Mutations in a minibinder against the chromate resistance protein of a Chloroflexota bacterium

Target, the chromate resistance protein (possibly a single domain of it): MSAPEPRAPTQSGSIGSQETKPMQWVTREHPKTDRIACPWLIRKYIDTEAQIVYAPRDEVLSYADQNGAISFDAPGARYTHRDGLCTFEVLVEEYRIVDEAVRLMARVVHGADVAEDRDATPQSPGLLAIADGFAALDITDEEQLRLELPVYDALYAWCQEQVCGCLQSL

Starting minibinder: QTEEERVEEFRKKMQKLFEQFEAEVEENPEKLEAIVQKYLAIIKSVFKKAMKKAKSKEEARRLIRIYFNYNRKILRLFIKLMLAQ

Backbone model:
């Protein structure tokens, strides 16, 4: 099983213009629902240049400390499950992402991620099935992320239409 | 007025509002959060009015995509500026 490869720090003397160093976000390897949904949200709203790192469960926090990375969805991480919220919901709340399509998407992700709330939306079991399918493929975590980001783009587009149907009826 | 004209009018209005948002934030950075809430409400109101005039599902989908793109542009700038502190 491959660990996410660490990134070398930016060590160049730089060209004298602004230094742009991608912020790393690190989580547990072998992603399923939250650890793909959160990268989607991060790149769409928080940092379009974010670099996503998948590390062994017991190395997430040390990786974050050693590399100045932001940890998520791991024990003790900066952003993780709290108060019944999944990590995706925690990010939406913490970054104050006021987008009604993202709010609906968060309910779908919540139901896929939190077994007690599997029926949060009719779409939640379907999203879980897709996540389980990807986890069963013989691909790297990075390839799984690449392949699933468009899946979450499509879910978001569906959510946009759902919430705007409610807006029209108002 | 054609569908294309209504969609383009909406797009231009959204772009103008975004530029006003940027200018207001630049002039009053200490009021960032209040300005964000103000413009999110304004663009939502303008969007709702445009949706009432839409005459087809395809026109509505185009307006939806434009609205959420600008909602996201405002939020991304908000987050970028908050993180830069």
């Amino acid at each position: 099983m491959s660990a996410p490869e660490p990134r070398a720090p930016t060590q160049s003397g730089s060209i004298g213009s602004q230094e742009t160093k991608p912020m790393q976000w690190v989580t547990r390897e072998h992603p399923k629902t939250d650890r793909i949904a959160c990268p989607w949200l991060i790149r769409k709203y928080i940092d379009t240049e974010a670099q996503i790192v998948y590390a062994p469960r017991d190395e997430v926090l040390s990786y974050a400390d050693q590399n100045g990375a932001i940890s998520f969805d791991a024990p003790g991480a900066r952003y993780t499950h709290r108060d019944g919220l999944c990590t995706f919901e925690v990010l939406v709340e913490e970054y104050r992402i006021v987008d009604e399509a993202v709010r609906l998407m968060a309910r779908v992700v919540h139901g896929a991620d939190v077994a007690e709330d599997r029926d949060a939306t009719p779409q939640s079991p379907g999203l879980l099935a897709i996540a389980d399918g990807f986890a069963a493929l013989d691909i790297t975590d990075e390839e799984q992320l690449r392949l699933e980001l468009p899946v979450y783009d499509a879910l978001y587009a569906w959510c946009q239409e759902q919430v705007c149907g409610c807006l029209q009826s108002l | 007025q054609t569908e294309e004209e209504r969609v383009e009018e909406f797009r231009k209005k959204m772009q103008k509002l975004f530029e006003q948002f940027e200018a207001e934030v630049e002039e009053n950075p200490e009021k960032l959060e209040a300005i964000v809430q103000k413009y999110l409400a304004i663009i939502k109101s303008v969007f709702k009015k445009a949706m009432k005039k839409a005459k087809s599902k395809e026109e509505a989908r185009r307006l939806i995509r434009i609205y959420f793109n600008y909602n996201r542009k405002i939020l991304r700038l908000f987050i970028k500026l908050m993180l830069a502190q």

All structures and binding outcomes described here were computed predictions, and none was tested by experiment.

1. The I64V/R65K/R72K change was predicted to hurt binding severely relative to the starting design, which served as the template. All three mutations shortened side chains on binder helix 3. V64 kept target C164 but lost Q160, and K72 kept target Y45 but lost target K44. K65 reproduced neither the arginine's hydrogen bond to Q160 nor its salt bridge to E161, and binder N71 lost its hydrogen bond to the target's V98 backbone. Conserving charge and hydrophobicity was evidently not enough.

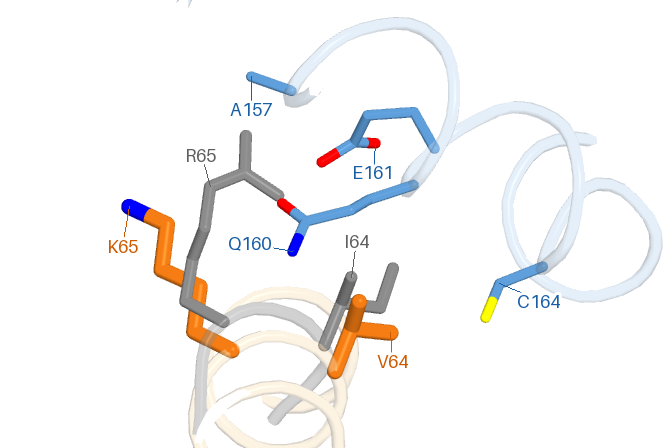
I64V/R65K beside target A157, Q160, E161 and C164, with old side chains gray, new ones orange and target residues blue. Each close-up shows one of several predicted models, with close polar atoms joined by dashes; some don't hold up in repeat predictions, and the text doesn't count them.

2. The R61Y/F78L/I79M mutant was expected to bind far less avidly than the template. There, R61 had formed a salt bridge with target E161, while farther along helix 3, F78 had rested on target R96 and I79 against Y45, I46 and Y95. The candidate could not be placed reliably on the target, so the lost charge pair was only one possible cause.

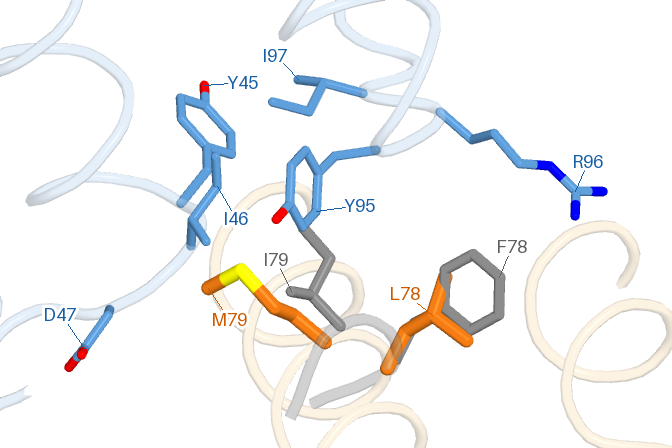
F78L/I79M overlaid on the template's pose, near target Y45, I46, Y95 and R96.

3. As a result of R65F/F68Q/R72K, predicted affinity fell sharply. F68, in the middle of helix 3, had been seated among target D99, A101, Q160, V163 and C164. Glutamine offered that site less nonpolar surface, phenylalanine at 65 could not pair with target E161, and R72 was again shortened. No dependable complex emerged to show which loss mattered.

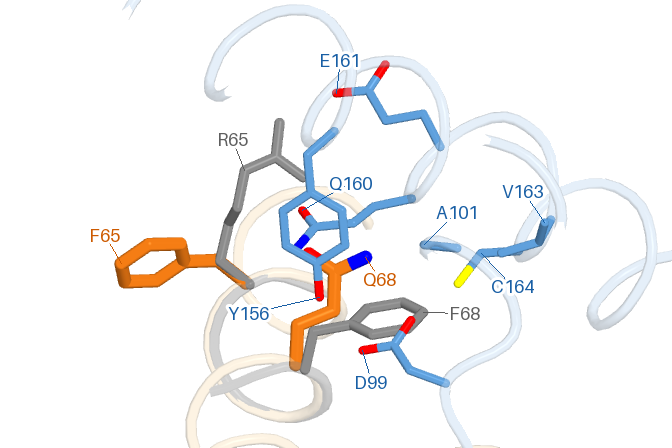
R65F/F68Q overlaid on the template's pose, near target D99, A101, Q160, E161, V163 and C164.

4. In the I64M/R76S variant, modelled recognition of the target was much poorer than in the template. I64 had lain against target Q160 and C164, and R76 against target Y45. A flexible methionine and a small serine may have loosened these two parts of helix 3, but the binding mode was too uncertain to confirm it.

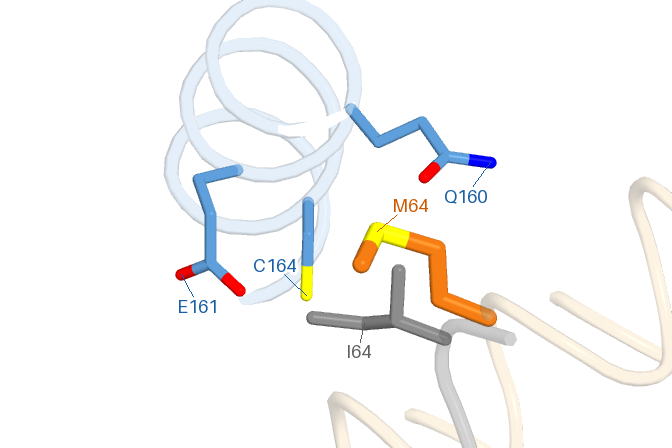
I64M with target Q160, E161 and C164.

5. For E33S/L75Y/R76G, the computed binding verdict was strongly unfavorable. S33, on helix 2, gave up the salt bridge to target R96. Y75 still met target Y45 and V98 but lost the leucine's contact with I97, G76 hardly reached Y45, and binder N71 again lost its backbone hydrogen bond. Glycine may also have destabilized helix 3, although no mutation could be blamed individually.

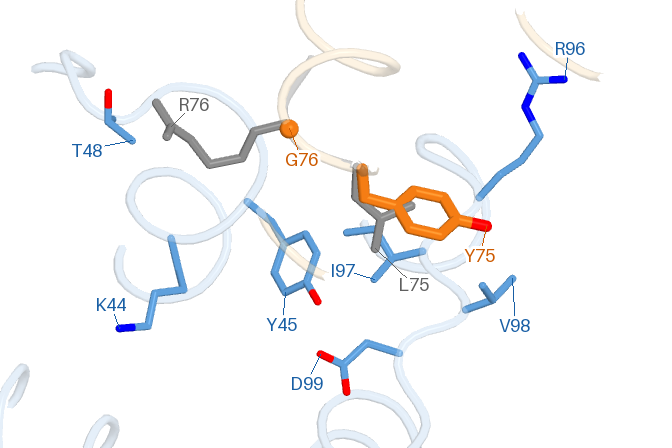
L75Y/R76G with target K44, Y45, I97 and V98.

6. The L40K/I79F change was predicted to hurt binding badly, and left no trustworthy placement on the target. L40, on helix 2, had made no consistent target contact, whereas I79 had fitted against target Y45, I46 and Y95. Both replacements tried at 79 accompanied large losses, which hinted at a preference for isoleucine's compact, branched shape, but neither came alone.

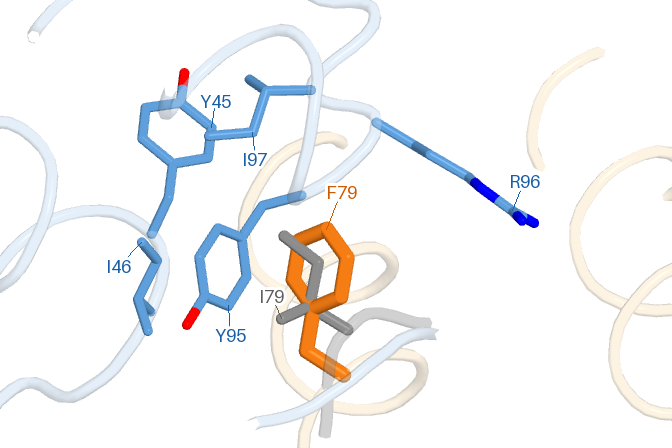
I79F with target Y45, I46, Y95, R96 and I97.

7. The F47L/M82R mutant was expected to bind more avidly than the template. On helix 2, L47 only grazed target C164, where the phenylalanine had made fuller contact, and binder L40 now reached target V98. Near the end of helix 3, R82 lay against target R96, whereas M82 had had no regular partner. Arginines can stack despite their like charges, so the added contact may have outweighed the repulsion. Both mutations were carried forward as the new template.

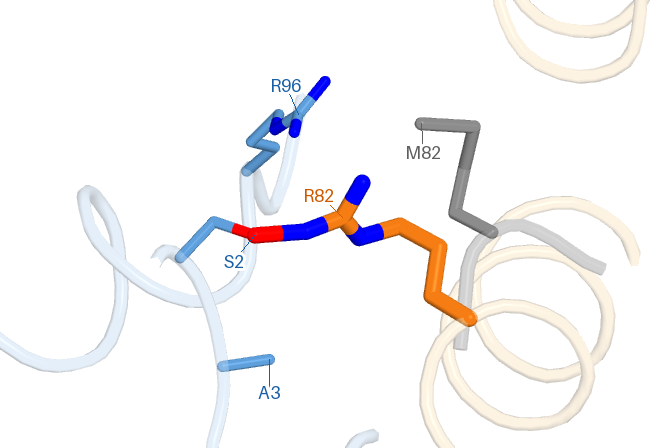
M82R with target S2, A3 and R96.

8. With K16S/L47F/N71Q, predicted affinity roughly held, and the template was kept. Position 16, on helix 1, stayed clear of the target, and F47 regained target C164. Q71 leaned on target D99 instead of bonding to the V98 backbone. Binder R72 gained a hydrogen bond to target Y156 but approached the positive charge of target K44, while binder L40 and L75 lost V98 and I97, respectively. These gains and losses may have cancelled.

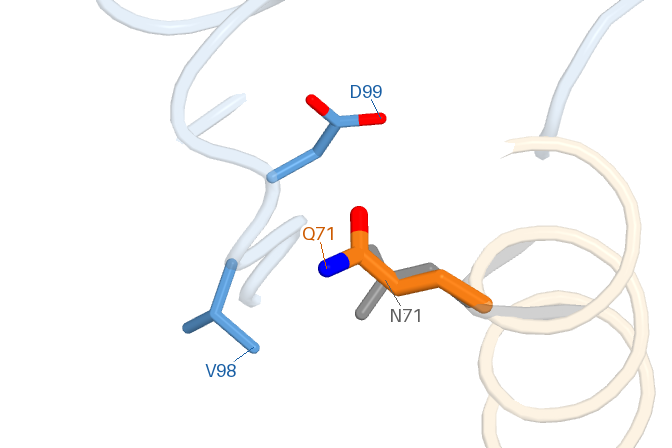
N71Q with target V98 and D99.

9. In the M51F/R72H variant, modelled recognition was about equal to the template's. On helix 2, F51 exchanged the methionine's contact with target C166 for C164, L167 and Q168. H72 preserved the packing against target K44 and Y45 and added a hydrogen bond to that lysine's backbone. Binder Y67 and R76 gained hydrogen bonds to target E100 and the Y45 backbone, while I64 and R65 shed some packing. The new contacts brought no net benefit, and neither mutation was retained.

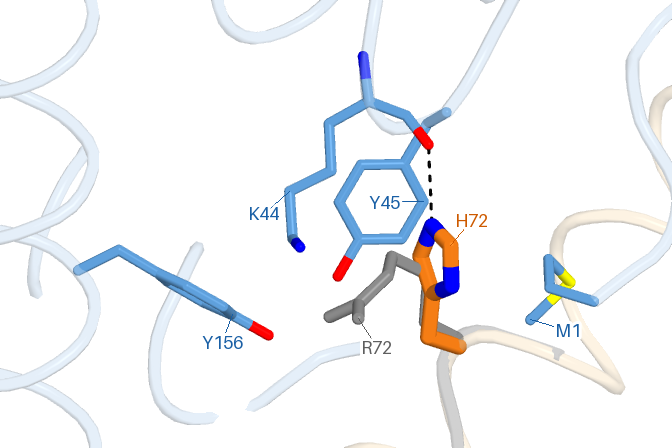
R72H with target K44, Y45 and Y156.

10. For F21Y/I66A/F78N, the computed verdict was favorable, and this candidate became the template. Position 21 on helix 1 and position 66 on helix 3 had no persistent target contact before or after, and N78 gave up the phenylalanine's contact with target R96. The contacts did not explain the gain, which might have come from how the binder's own helices fitted together.

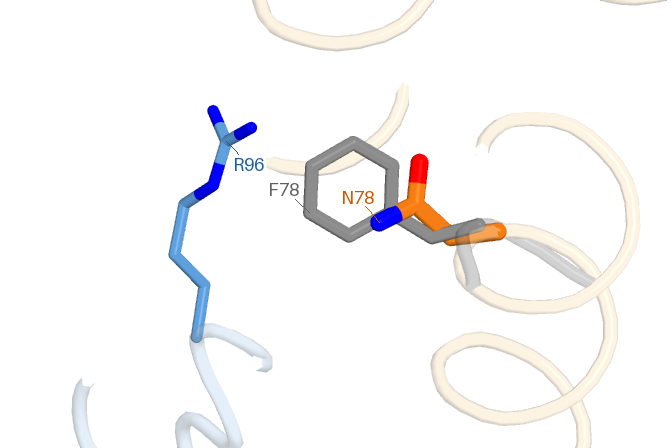
F78N with target R96.

11. The E33D/N71Q/N78F change was predicted to hurt binding. D33 maintained the salt bridge to target R96, and F78 settled back against that arginine. Q71 traded the hydrogen bond to the target's V98 backbone for contact with D99 and a hydrogen bond to E100. Binder R82 also lost a hydrogen bond it had made to the target's Y95 backbone. The longer amide may have shifted helix 3, but this candidate alone could not establish that.

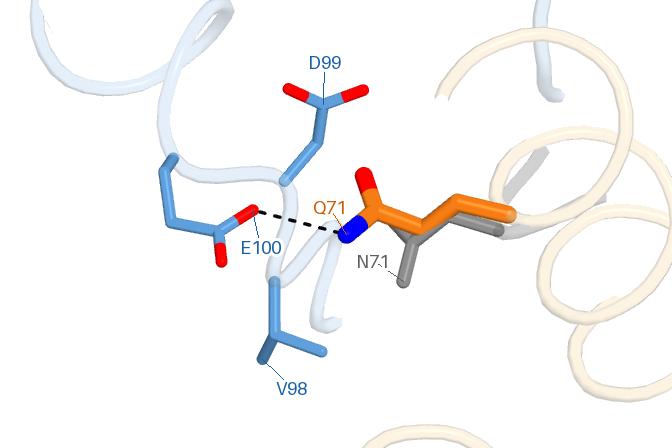
N71Q with target V98, D99 and E100.

12. The F18L/I74V/L83A mutant was expected to bind much as the template did, and was not adopted. Positions 18 and 74 lay outside the interface. A83 no longer reached target Y95, and binder R82 lost its hydrogen bond to that residue's backbone. These contacts at the tip of helix 3 therefore appeared dispensable.

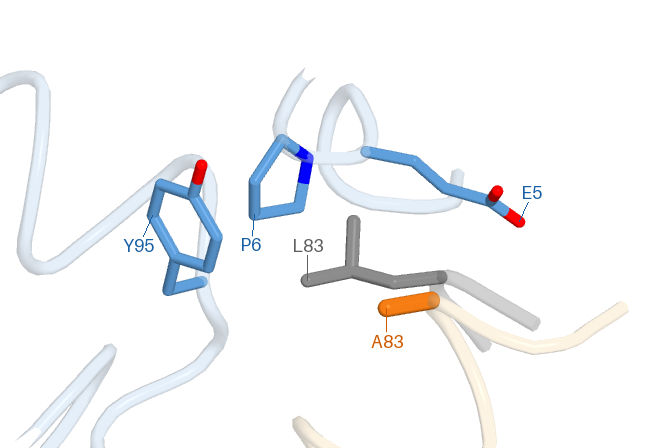
L83A with target E5, P6 and Y95.

13. After K12A/M14L/L63M, predicted affinity was essentially unchanged, and the template stood. Positions 12 and 14 on helix 1 and 63 on helix 3 had no lasting contact with the target in either form. Binder R76 lost its contact with target T48, apparently at little cost.

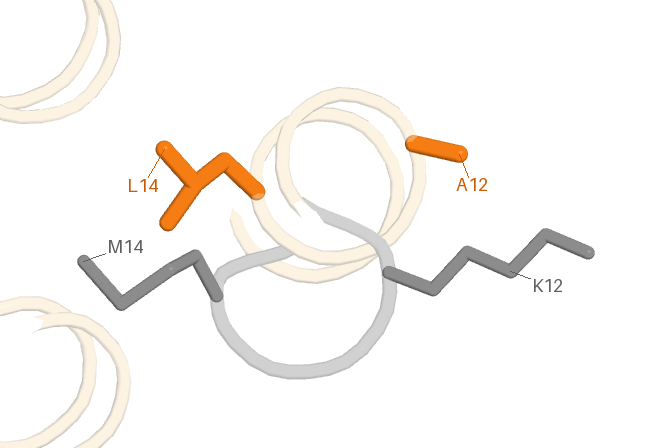
K12A/M14L, with no target residue near enough to be drawn.

14. In the L40F/F68S variant, modelled recognition was far poorer than in the template. F40 touched target V98 as the leucine had. S68 formed hydrogen bonds to target Y156 and Q160, but the ring's broad packing across D99, A101, Q160, V163 and C164 was gone. Binder N71 lost its backbone bond, I79 lost target Y45, and R76 moved from target T48 to the backbone of target K44. The likeliest reading was that small polar contacts could not replace the aromatic surface, though L40F may have contributed.

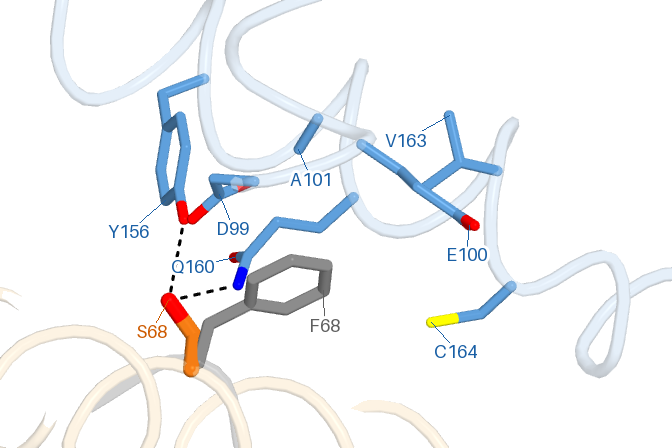
F68S with target D99, A101, Y156, Q160, V163 and C164.

15. For L47R/R61M/R65L, the computed verdict was heavily unfavorable. R47 gained a salt bridge to target E100 and firmer contact with C164. However, M61 merely brushed target A157 and L65 scarcely met Q160, so the salt bridges to E161 and the hydrogen bond to Q160 disappeared. Nonpolar side chains seemed ill suited to this polar stretch of target helix, and the new charge pair did not compensate.

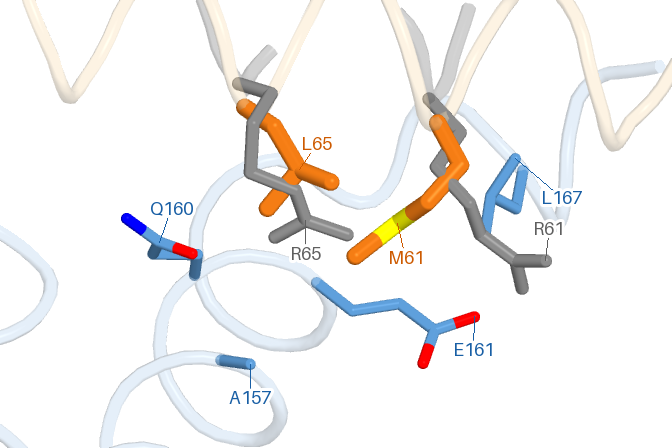
R61M/R65L with target A157, Q160, E161 and L167.

16. The E33D/N78F change was predicted to be neutral for binding, and the template was kept. D33 still paired with target R96, and F78 added packing against it. This candidate differed from candidate 11 only in retaining N71, which tied that earlier loss to N71Q in this background. The shorter asparagine probably suited the target's V98 backbone better, although glutamine had been tolerated in the different setting of candidate 8.

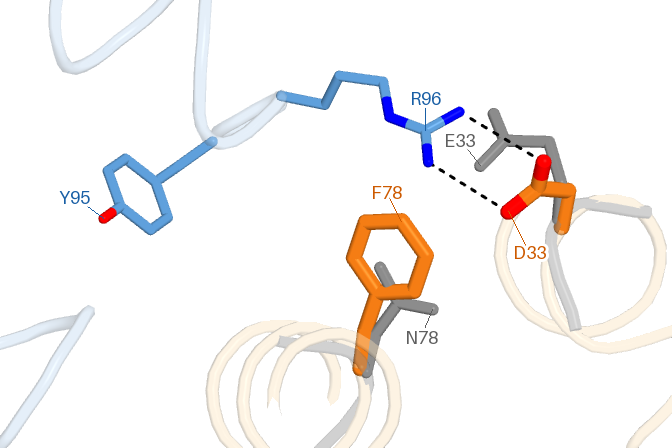
E33D/N78F with target Y95 and R96.

17. With E33D/L63M, predicted affinity held, and neither mutation was taken up. Aspartate again preserved the salt bridge to target R96, suggesting that either acidic side chain could reach this flexible partner. M63 stayed off the interface, and binder R76 lost target T48 without evident penalty, as in candidate 13.

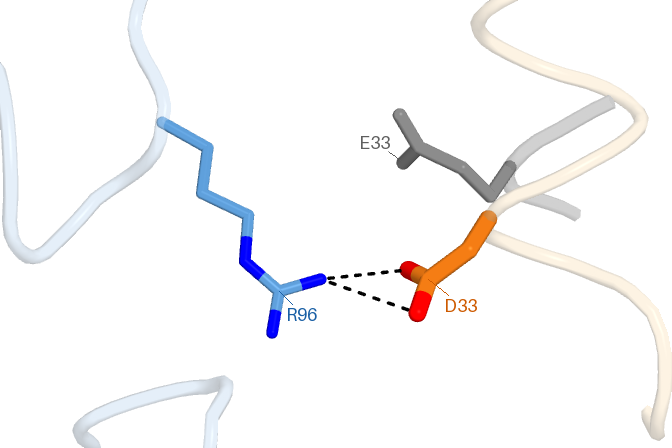
E33D with target R96.

The best design by prediction was candidate 10, which carried F21Y/F47L/I66A/F78N/M82R, improved on the start and had a confidently modelled interface.

Final sequence: QTEEERVEEFRKKMQKLFEQYEAEVEENPEKLEAIVQKYLAIIKSVLKKAMKKAKSKEEARRLIRAYFNYNRKILRLNIKLRLAQ

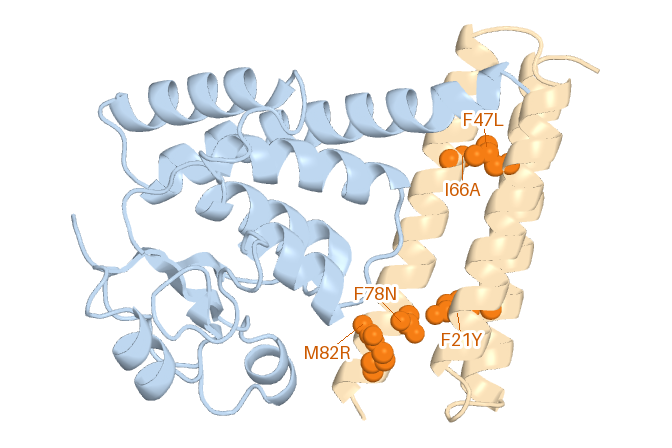
The whole final complex, with the target pale blue, the binder pale orange and side chains that differ from the start as orange spheres.

The predictions favored an interface carried by binder helix 3. At its center they favored a large aromatic at 68, against target A101, V163 and C164 and their neighbors, and asparagine at 71 for the V98 backbone. Arginines at 61 and 65 suited target E161 and Q160. Branched hydrophobic residues suited 64, against target Q160 and C164, and 75 and 79, on the patch formed by target Y45, Y95, I97 and V98. Arginine at 76 and arginine or histidine at 72 covered target K44 and Y45. From helix 2, either acid at 33 paired with target R96, L40 met target V98, and binder K44, never mutated, paired with target E100.

Binder positions 78 and 83 were permissive, and R82 was favored in combination with L47. The predictions disfavored candidates that made 68 small or polar, replaced the arginines facing target E161, reshaped 64, 75 or 79, or cut back 76. Because every candidate combined mutations, most of these preferences remained inferences about individual positions.